Student: The target is the DNA repair protein RecO from Alphaproteobacteria: MPEWVADAVIISAKPHGEGSAVVIVLTAENGRHAGLVRGGSSSKMRGILQPGNRVRVSWRARLIDQLGQMQIELINAIPALMLDDALRLAGIASACALLDGTLPEREAQHALYDGTNALFDLMCLDDPDHRWIEGYIRWELGLLNAAGYQLDLTRCAASGAREKLAYVSPKSGCAIALDQAGEYVQRMLTLPVFLGGITNVASDHVSGLNLTGHFLEKRVFAAHNQDLPIQRRRLADMVLSRYNQSAHIE

The starting binder is a nanobody: AVQLQASGGGFVQPGGSLRLSCAASGFDFNWYDMGWFRQAPGKEREFVSAIAQIGGSTYYADSVKGRFTISRDNSKNTVYLQMNSLRAEDTATYYCAAIFWVYDDLSRQELYQYWGQGTQVTVSS

Backbone model:
């Protein structure tokens, strides 16, 4: 009888039948893994099954290819620590939606599991400048790498230079030096300073989300005839709106 | 199992040079930024240098800036610390460590996930 026990992150929970829920978790060894939680639609269980929560999962099935059943114990209610912070809640929802939409089922994901927990820990810190958004963008680069679309941000594709990198080609995903963009500059993505760029734009957070969002949309989700999840689009919209409000104050 | 194997330490006279190496195994090296820390007898462990995976940015404590150079070779899963113009105050056990790349402050030792056993550097006449 196949079974496992692991710590996990809840990434999705949806009602199923009468009073149950189908839950998808991320684990290090068993990857993105679904299971049935009996009573998972109850108000108590909905709080435990919130995407972003850290839980301990016991999964069991008669056959390995079956959905199986999950017993879930709450470890840490991560979204509950930030209920008054809509932007951080949007970040957690976006990360969970991206994990659900990109990862193959039941394949080990040690780096992404560790990285997701590191990101959520970072988001729980006191951070008035929202520096966690830089960590979120780095986390999305990690997700792109796991999906086979590693960007080369260390050297200019045209010249080989490792200095004065300003842009990223939306086609190749390679960095481009400031002096090599020429007439292509309006077609390039901005390389934020925190990722090794030299261009001091007013909002590196907006530029960073545009960079990773482009490749997530065009290389990962478009390959399956899907759009970026609405949660990811909402996160980007909220970051842009925050920047626009800041720019008006100046 | 995760291992960070530091090597290259030894005895050297002031003004001399050493090159430390740290070979990583048991985890995906390409997901981690790498750092060097040191601990002298009777002192707390302190940040020496770090190198980011994304963009290759390098960071140095003020006390070693201009004398030490950090580098990494992802094809060998190895980080290096070239130490020039060594001084008696550089005497310490040097530890390499790995931190997941979502973190933005590579000098904070409490954020590092994996630690090597260390290699001893002794600078004396």
């Amino acid at each position: 009888m196949p079974e496992w026990v692991a710590d996990a992150v809840i990434i999705s929970a949806k009602p199923h039948g009468e009073g149950s829920a189908v839950v998808i978790v991320l684990t290090a060894e068993n990857g993105r893994h679904a299971g049935l939680v009996r009573g998972g639609s109850s108000s108590k269980m909905r709080g435990i099954l919130q995407p972003g929560n850290r839980v301990r999962v016991s999964w069991r099935a008669r056959l390995i290819d079956q959905l199986g059943q999950m017993q879930i114990e709450l470890i840490n209610a991560i979204p509950a620590l930030m209920l008054d912070d809509a932007l951080r809640l949007a970040g957690i929802a976006s990360a969970c939606a991206l994990l659900d939409g990109t990862l193959p089922e039941r394949e080990a994901q040690h780096a992404l599991y560790d990285g997701t927990n590191a990101l959520f820990d970072l988001m729980c810190l006191d951070d008035p400048d929202h520096r966690w958004i830089e960590g979120y963008i780095r986390w999305e680069l990690g997700l792109l790498n796991a999906a086979g679309y590693q960007l080369d941000l260390t050297r200019c594709a045209a010249s080989g230079a490792r200095e004065k990198l300003a842009y990223v080609s939306p086609k190749s995903g390679c960095a481009i030096a400031l002096d090599q963009a020429g007439e292509y500059v309006q077609r390039m993505l901005t390389l934020p300073v925190f990722l090794g760029g030299i261009t001091n734009v007013a909002s590196d957070h907006v530029s960073g989300l545009n960079l990773t969002g482009h490749f997530l949309e065009k290389r990962v989700f478009a390959a399956h005839n899907q759009d970026l999840p609405i949660q990811r689009r909402r996160l980007a919209d909220m970051v842009l709106s925050r920047y626009n409000q800041s720019a008006h104050i100046e | 199992a995760v291992q960070l194997q530091a090597s290259g330490g030894g005895f050297v006279q002031p003004g001399g040079s050493l090159r430390l190496s740290c070979a990583a195994s048991g985890f995906d090296f390409n997901w981690y930024d790498m750092g060097w820390f040191r601990q002298a007898p009777g002192k707390e462990r302190e940040f020496v240098s770090a190198i980011a995976q994304i963009g290759g940015s390098t960071y140095y404590a003020d006390s070693v800036k201009g004398r030490f150079t950090i580098s990494r070779d992802n094809s060998k899963n190895t980080v290096y610390l070239q130490m020039n113009s060594l001084r008696a105050e550089d005497t310490a056990t040097y530890y390499c460590a790995a931190i997941f790349w979502v973190y933005d402050d590579l000098s904070r030792q409490e954020l590092y996930q994996y630690w090597g056993q260390g290699t001893q550097v002794t600078v004396s006449s």

Where do they meet?

Tutor: Mostly on the target's helices, around Ala111 to Leu122 and Arg131 to Ala146. Small residues there, including Gly115, Ala118, Gly135 and Gly142, lie among larger hydrophobic ones and the charged Asp114, Arg131, Glu134 and Arg138. The nanobody reaches them with its three binding loops, CDR1, CDR2 and CDR3. Numbering runs sequentially along each chain, without an antibody scheme. All structures and changes in binding here are computational predictions, not measurements.

Student: The first round puts methionine in place of Val102, a CDR3 residue resting against the target's Ala118, Gly135 and Trp139. What happens?

Tutor: Computed binding goes down sharply, and no reliable pose emerges. Valine is short and branched, so the longer methionine may not fit the same space.

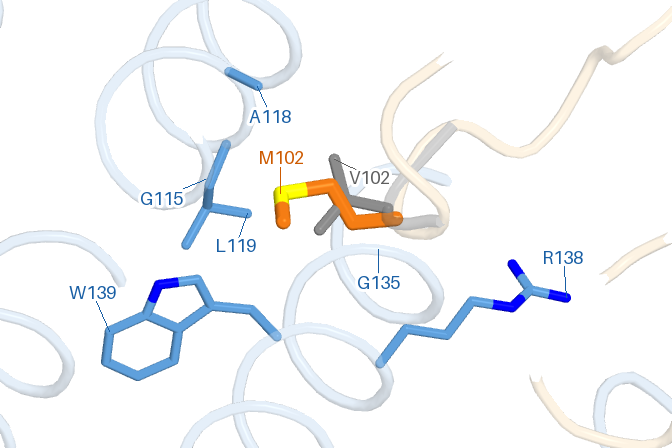
Methionine in place of Val102 near target Ala118, Gly135 and Trp139, with the old side chain gray, the new one orange and target residues blue. In every panel, a dashed line is a polar contact in that particular model; a bond that most other predictions lack is treated as absent in the text.

Student: What about asparagine in place of Tyr32, in CDR1? That tyrosine only grazes the target's Asp114.

Tutor: It ranks lower than the start. Asn32 holds no steady contact, and CDR3 shifts: its Trp101 gains target Gly115 and Trp139, while its Phe100 loses Gly115 and its Val102 loses Gly135. The tyrosine may help position the neighboring loop.

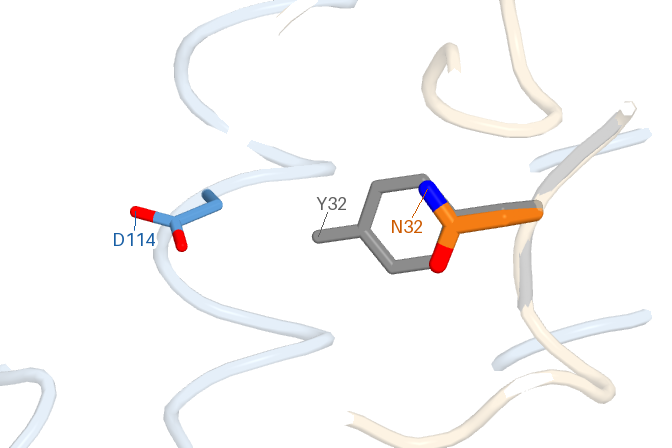
Asparagine in place of Tyr32, beside target Asp114.

Student: Trp101 in CDR3 lies against the target's Arg138 and Gly142 and hydrogen-bonds to the Arg138 backbone. How does glutamate in place of Trp101 fare?

Tutor: It ranks far lower, with no dependable placement on the target. A nearby arginine might seem to invite an acid, but glutamate probably cannot replace the ring's broad surface or its hydrogen-bond donor.

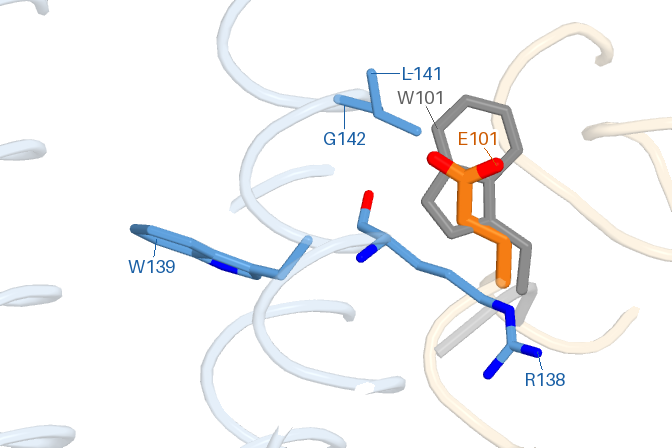
Glutamate in place of Trp101, with target Arg138, Trp139 and Gly142.

Student: And proline in place of Phe100, whose ring in CDR3 touches the target's Ala111 and Gly115?

Tutor: Computed binding goes up greatly, making this the best design so far. Pro100 sits against target Ala118, and the binder's Trp101 now also reaches target Ala111, Leu112 and Gly115. Removing the phenyl ring likely makes room for the tryptophan, while proline may steady the loop.

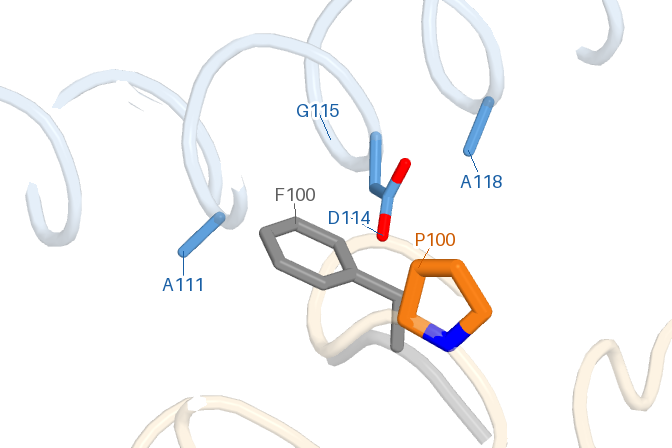
Proline in place of Phe100, with target Ala111, Gly115 and Ala118.

Student: Building on that, what does leucine in place of Pro100 do, given proline's contact with target Ala118?

Tutor: The design ranks lower. Leu100 lies against target Asp114 and Gly115 instead. The binder's Tyr32 loses a hydrogen bond to Asp114, its Gln113 loses contact with that aspartate, and its Trp31 leaves target Asn145. A larger residue with a freer backbone seems to unsettle its neighbors.

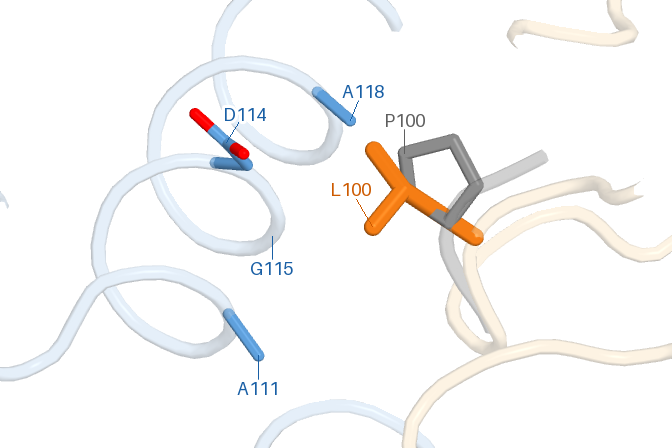
Leucine in place of Pro100, near target Asp114, Gly115 and Ala118.

Student: Tyr103 in CDR3 touches the target's Ala118 and Leu122. What comes of histidine in place of Tyr103?

Tutor: Computed binding is essentially unchanged, so tyrosine stays. His103 keeps the Ala118 contact but lets go of Leu122, which suggests that this leucine contributes little.

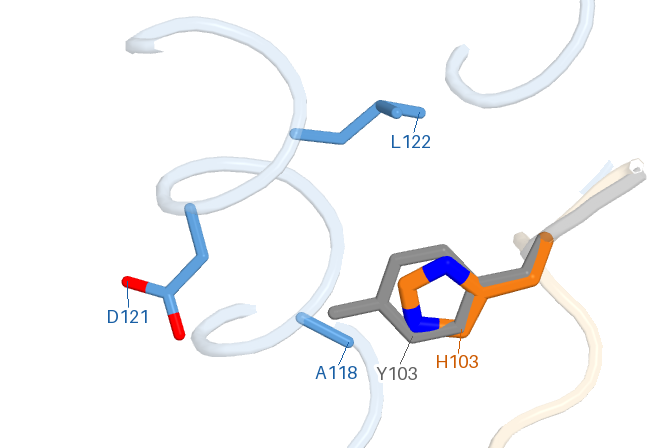
Histidine in place of Tyr103, with target Ala118, Asp121 and Leu122.

Student: The binder's Trp101 now spans target Ala111, Leu112, Gly115, Arg138, Trp139 and Gly142, keeping its backbone hydrogen bond. What about alanine in place of Trp101?

Tutor: That ranks far below the best design so far and yields no trustworthy pose. Glycines leave room on a helix face for a flat ring, and a methyl group presumably leaves that space empty.

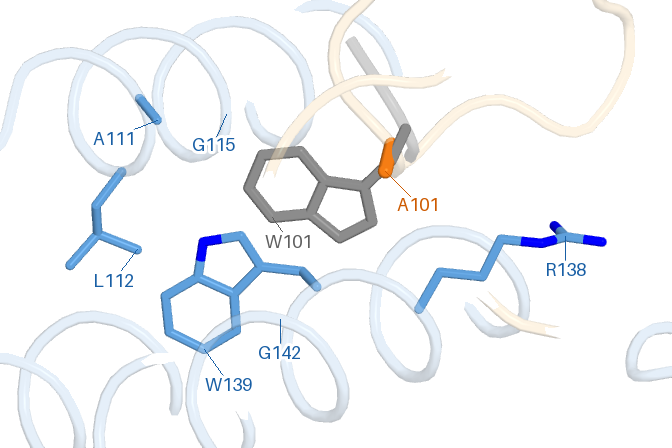
Alanine in place of Trp101, among target Gly115, Arg138, Trp139 and Gly142.

Student: The next round has histidine in place of Tyr32. In this design the tyrosine both leans on target Asp114 and hydrogen-bonds to it.

Tutor: Computed binding goes down. His32 only brushes the aspartate, although the binder's Asp28 picks up target Ala111 and its Trp31 picks up Leu141. Histidine can donate a hydrogen bond, but probably lacks the reach here.

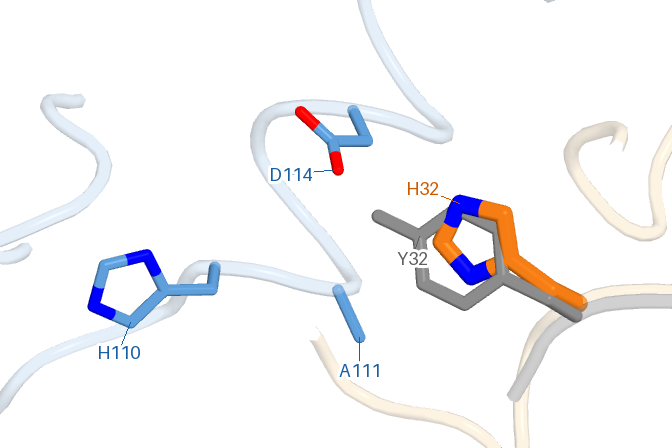
Histidine in place of Tyr32, with target His110, Ala111 and Asp114.

Student: The binder's Tyr114, in CDR3, also hydrogen-bonds to the target's Asp114. How does aspartate in place of Tyr114 compare?

Tutor: It ranks lower. The hydrogen bond gives way to two negative charges close together, and the binder's Gln113 loses touch with the target aspartate. Repulsion plausibly adds to the cost of the missing bond.

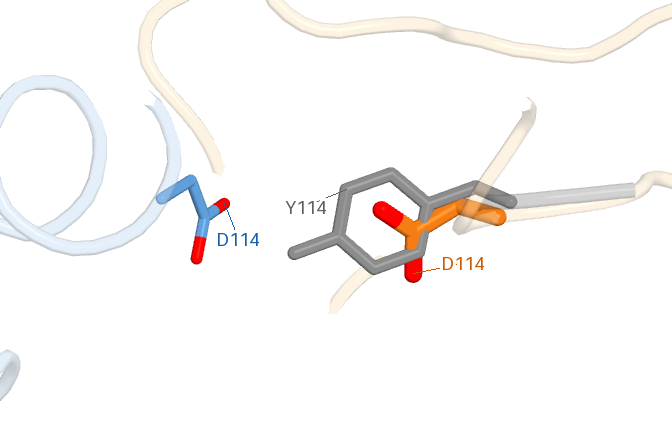
Aspartate in place of the binder's Tyr114, beside the target's Asp114.

Student: Suppose there is methionine in place of Pro100, at the contact with target Ala118?

Tutor: Computed binding goes down. Met100 touches both Ala118 and Asp114 on the target, but the binder's Tyr32 and Tyr114 lose their hydrogen bonds to that aspartate, and its Gln113 loses contact too. Like leucine, methionine appears to crowd this polar cluster.

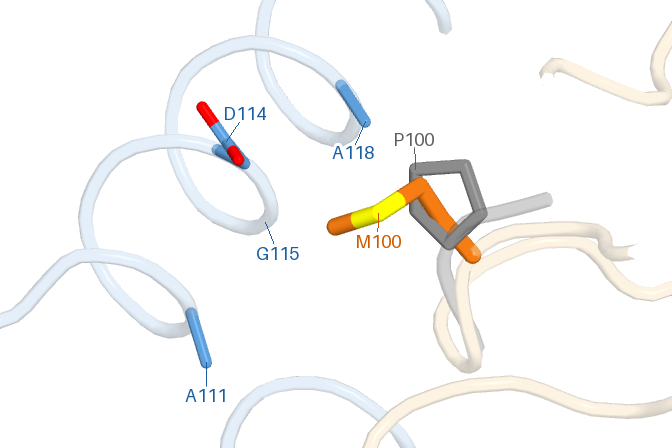
Methionine in place of Pro100, near target Asp114 and Ala118.

Student: What about aspartate in place of Trp101, the ring lying between target Gly115 and Gly142?

Tutor: The variant ranks far lower, and its position on the target is unresolved. As with glutamate, the likely trouble is lost packing combined with a charge on a largely nonpolar surface.

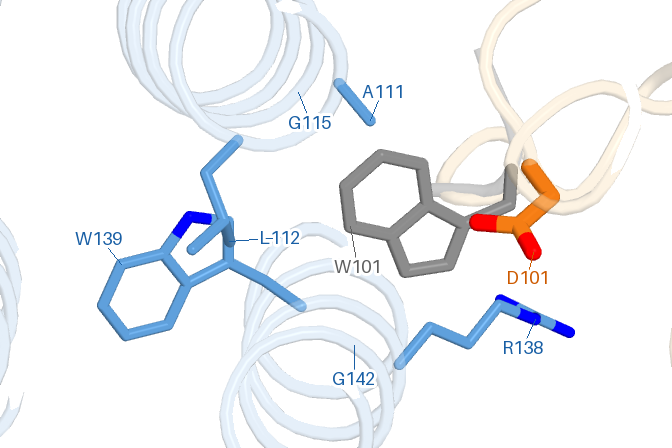
Aspartate in place of Trp101, laid onto the earlier design's pose, with target Gly115, Arg138 and Gly142.

Student: And proline in place of Val102, which still nestles against the target's Ala118, Gly135 and Trp139?

Tutor: Computed binding goes down steeply. Pro102 keeps those partners and adds target Gly115, so the contacts don't explain the drop. Proline restricts the backbone and removes its amide hydrogen, which may strain this part of the loop.

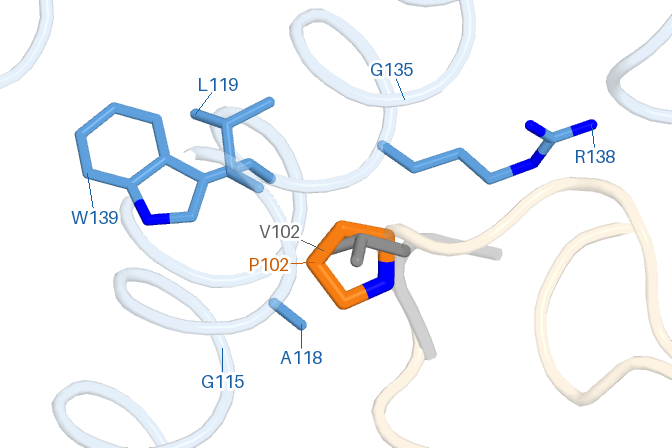
Proline in place of Val102, with target Gly115, Ala118, Gly135 and Trp139.

Student: How does aspartate in place of Tyr32 do, where the tyrosine hydrogen-bonds to target Asp114?

Tutor: It ranks much lower. Asp32 has no lasting contact, and the binder's Gln113 loses target Asp114, though its Val102 gains Leu119. Every replacement at position 32 gives up tyrosine's reach, and this one probably adds charge repulsion.

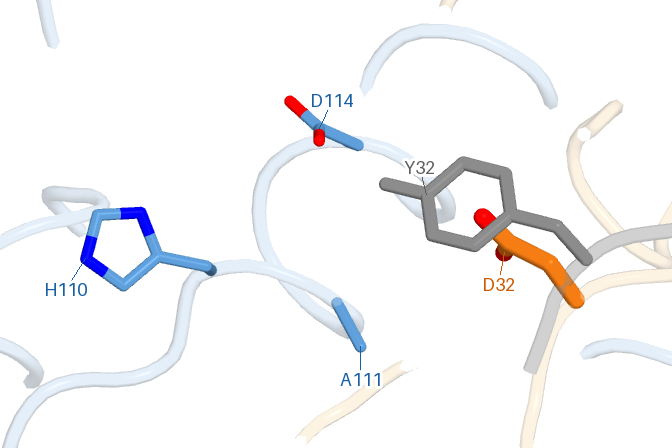
Aspartate in place of Tyr32, near target His110, Ala111 and Asp114.

Student: Then comes serine in place of Trp101, the residue bridging the target's helices and bonding to its Arg138 backbone.

Tutor: Computed binding goes far down, with no convincing pose. Serine is uncharged and can donate a hydrogen bond, yet fares like alanine and the acids. That points to the missing ring as the shared cause.

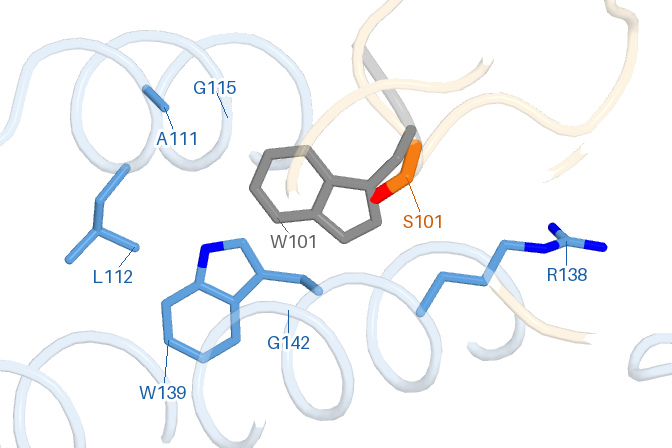
Serine in place of Trp101, among target Leu112, Gly115, Arg138 and Trp139.

Student: In CDR1, Trp31 covers the target's Ala111, Gly142 and Asn145. What follows from lysine in place of Trp31?

Tutor: The design ranks far lower and cannot be placed with confidence. This patch is mostly nonpolar, so burying lysine's charged tip there is probably costly.

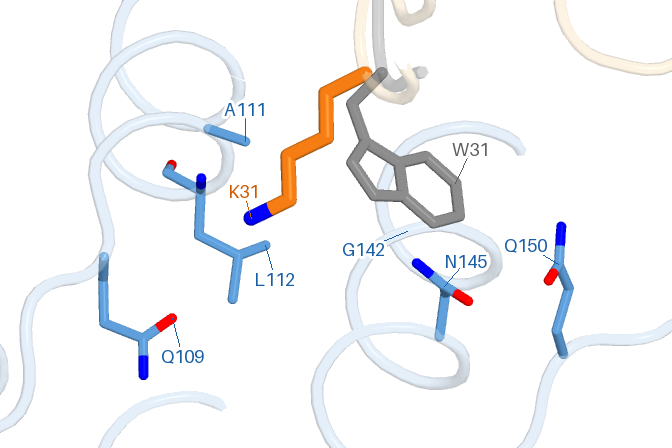
Lysine in place of Trp31, laid onto the earlier design's pose, with target Ala111, Gly142 and Asn145.

Student: Gly55 in CDR2 just skims the target's Thr154. What about asparagine in place of Gly55?

Tutor: Computed binding goes up, and the mutation joins Pro100 in the best design so far. Asn55 hydrogen-bonds to the backbone of Leu195 in a target loop, and the binder's Val102 gains target Gly115. The amide seems to supply an anchor beyond glycine's reach.

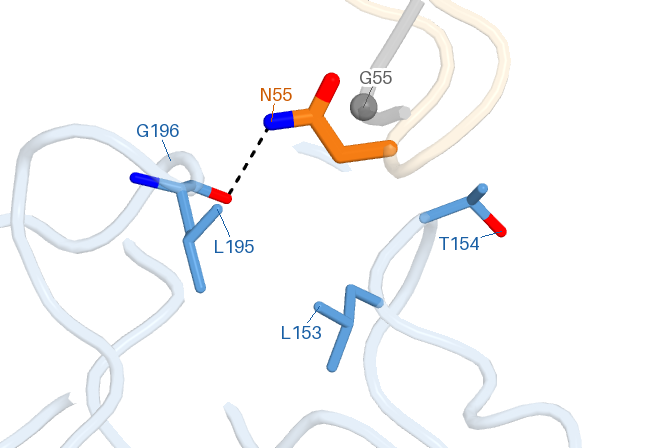
Asparagine in place of Gly55, with target Leu153, Thr154 and Leu195.

Student: In that design, the binder's Trp31 touches target Ala111, Leu112, Gly142, Asn145 and Ala146. How does methionine in place of Trp31 fare?

Tutor: It ranks higher and is kept. Met31 holds the same partners except Ala146, so contacts alone don't account for the gain. Methionine is flexible like lysine but uncharged, and may settle into this patch more easily than a rigid ring.

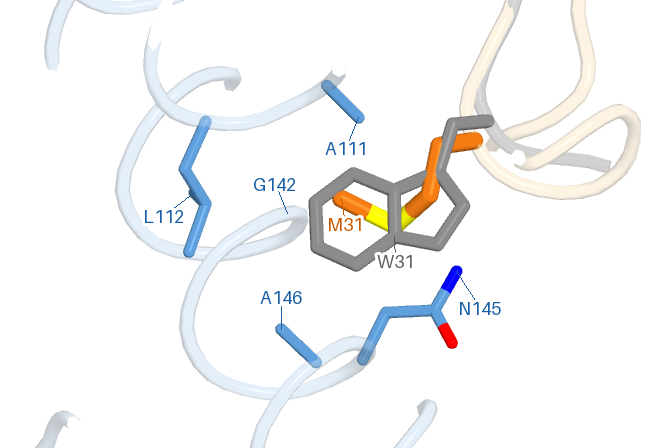
Methionine in place of Trp31, with target Ala111, Leu112, Gly142 and Asn145.

Student: Which design ranks highest overall?

Tutor: The one with proline in place of Phe100, asparagine in place of Gly55 and methionine in place of Trp31. It ranks far higher than the start, and its interface is confidently predicted. Its sequence is: AVQLQASGGGFVQPGGSLRLSCAASGFDFNMYDMGWFRQAPGKEREFVSAIAQINGSTYYADSVKGRFTISRDNSKNTVYLQMNSLRAEDTATYYCAAIPWVYDDLSRQELYQYWGQGTQVTVSS

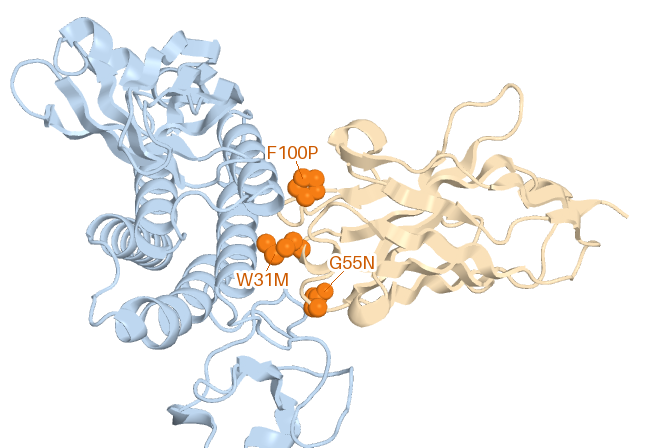
The whole final complex, with the target pale blue, the binder pale orange and side chains that differ from the start as orange spheres.

Student: So what does this target want from a binder?

Tutor: The predictions favor a nonpolar core fitted to the glycines and alanines of its helices. On the binder, that means a broad tryptophan ring at 101, a compact valine at 102, and proline at 100 ahead of phenylalanine, leucine or methionine. Position 31 does best with a hydrophobic side chain, methionine more than tryptophan.

Around that core, they favor neutral hydrogen-bond donors: the binder's Tyr32 and Tyr114 toward target Asp114, and its Asn55 toward the backbone of target Leu195. Position 103 accepts tyrosine or histidine. The binder's Ile54 also touches target Arg138 and Leu141, and its Asp104 forms a salt bridge with target Arg131, but no round tests either.

The predictions argue against replacing the binder's Trp101 with small or acidic residues, shortening Tyr32, putting methionine or proline at 102 or lysine at 31, and bringing acids near the target's Asp114.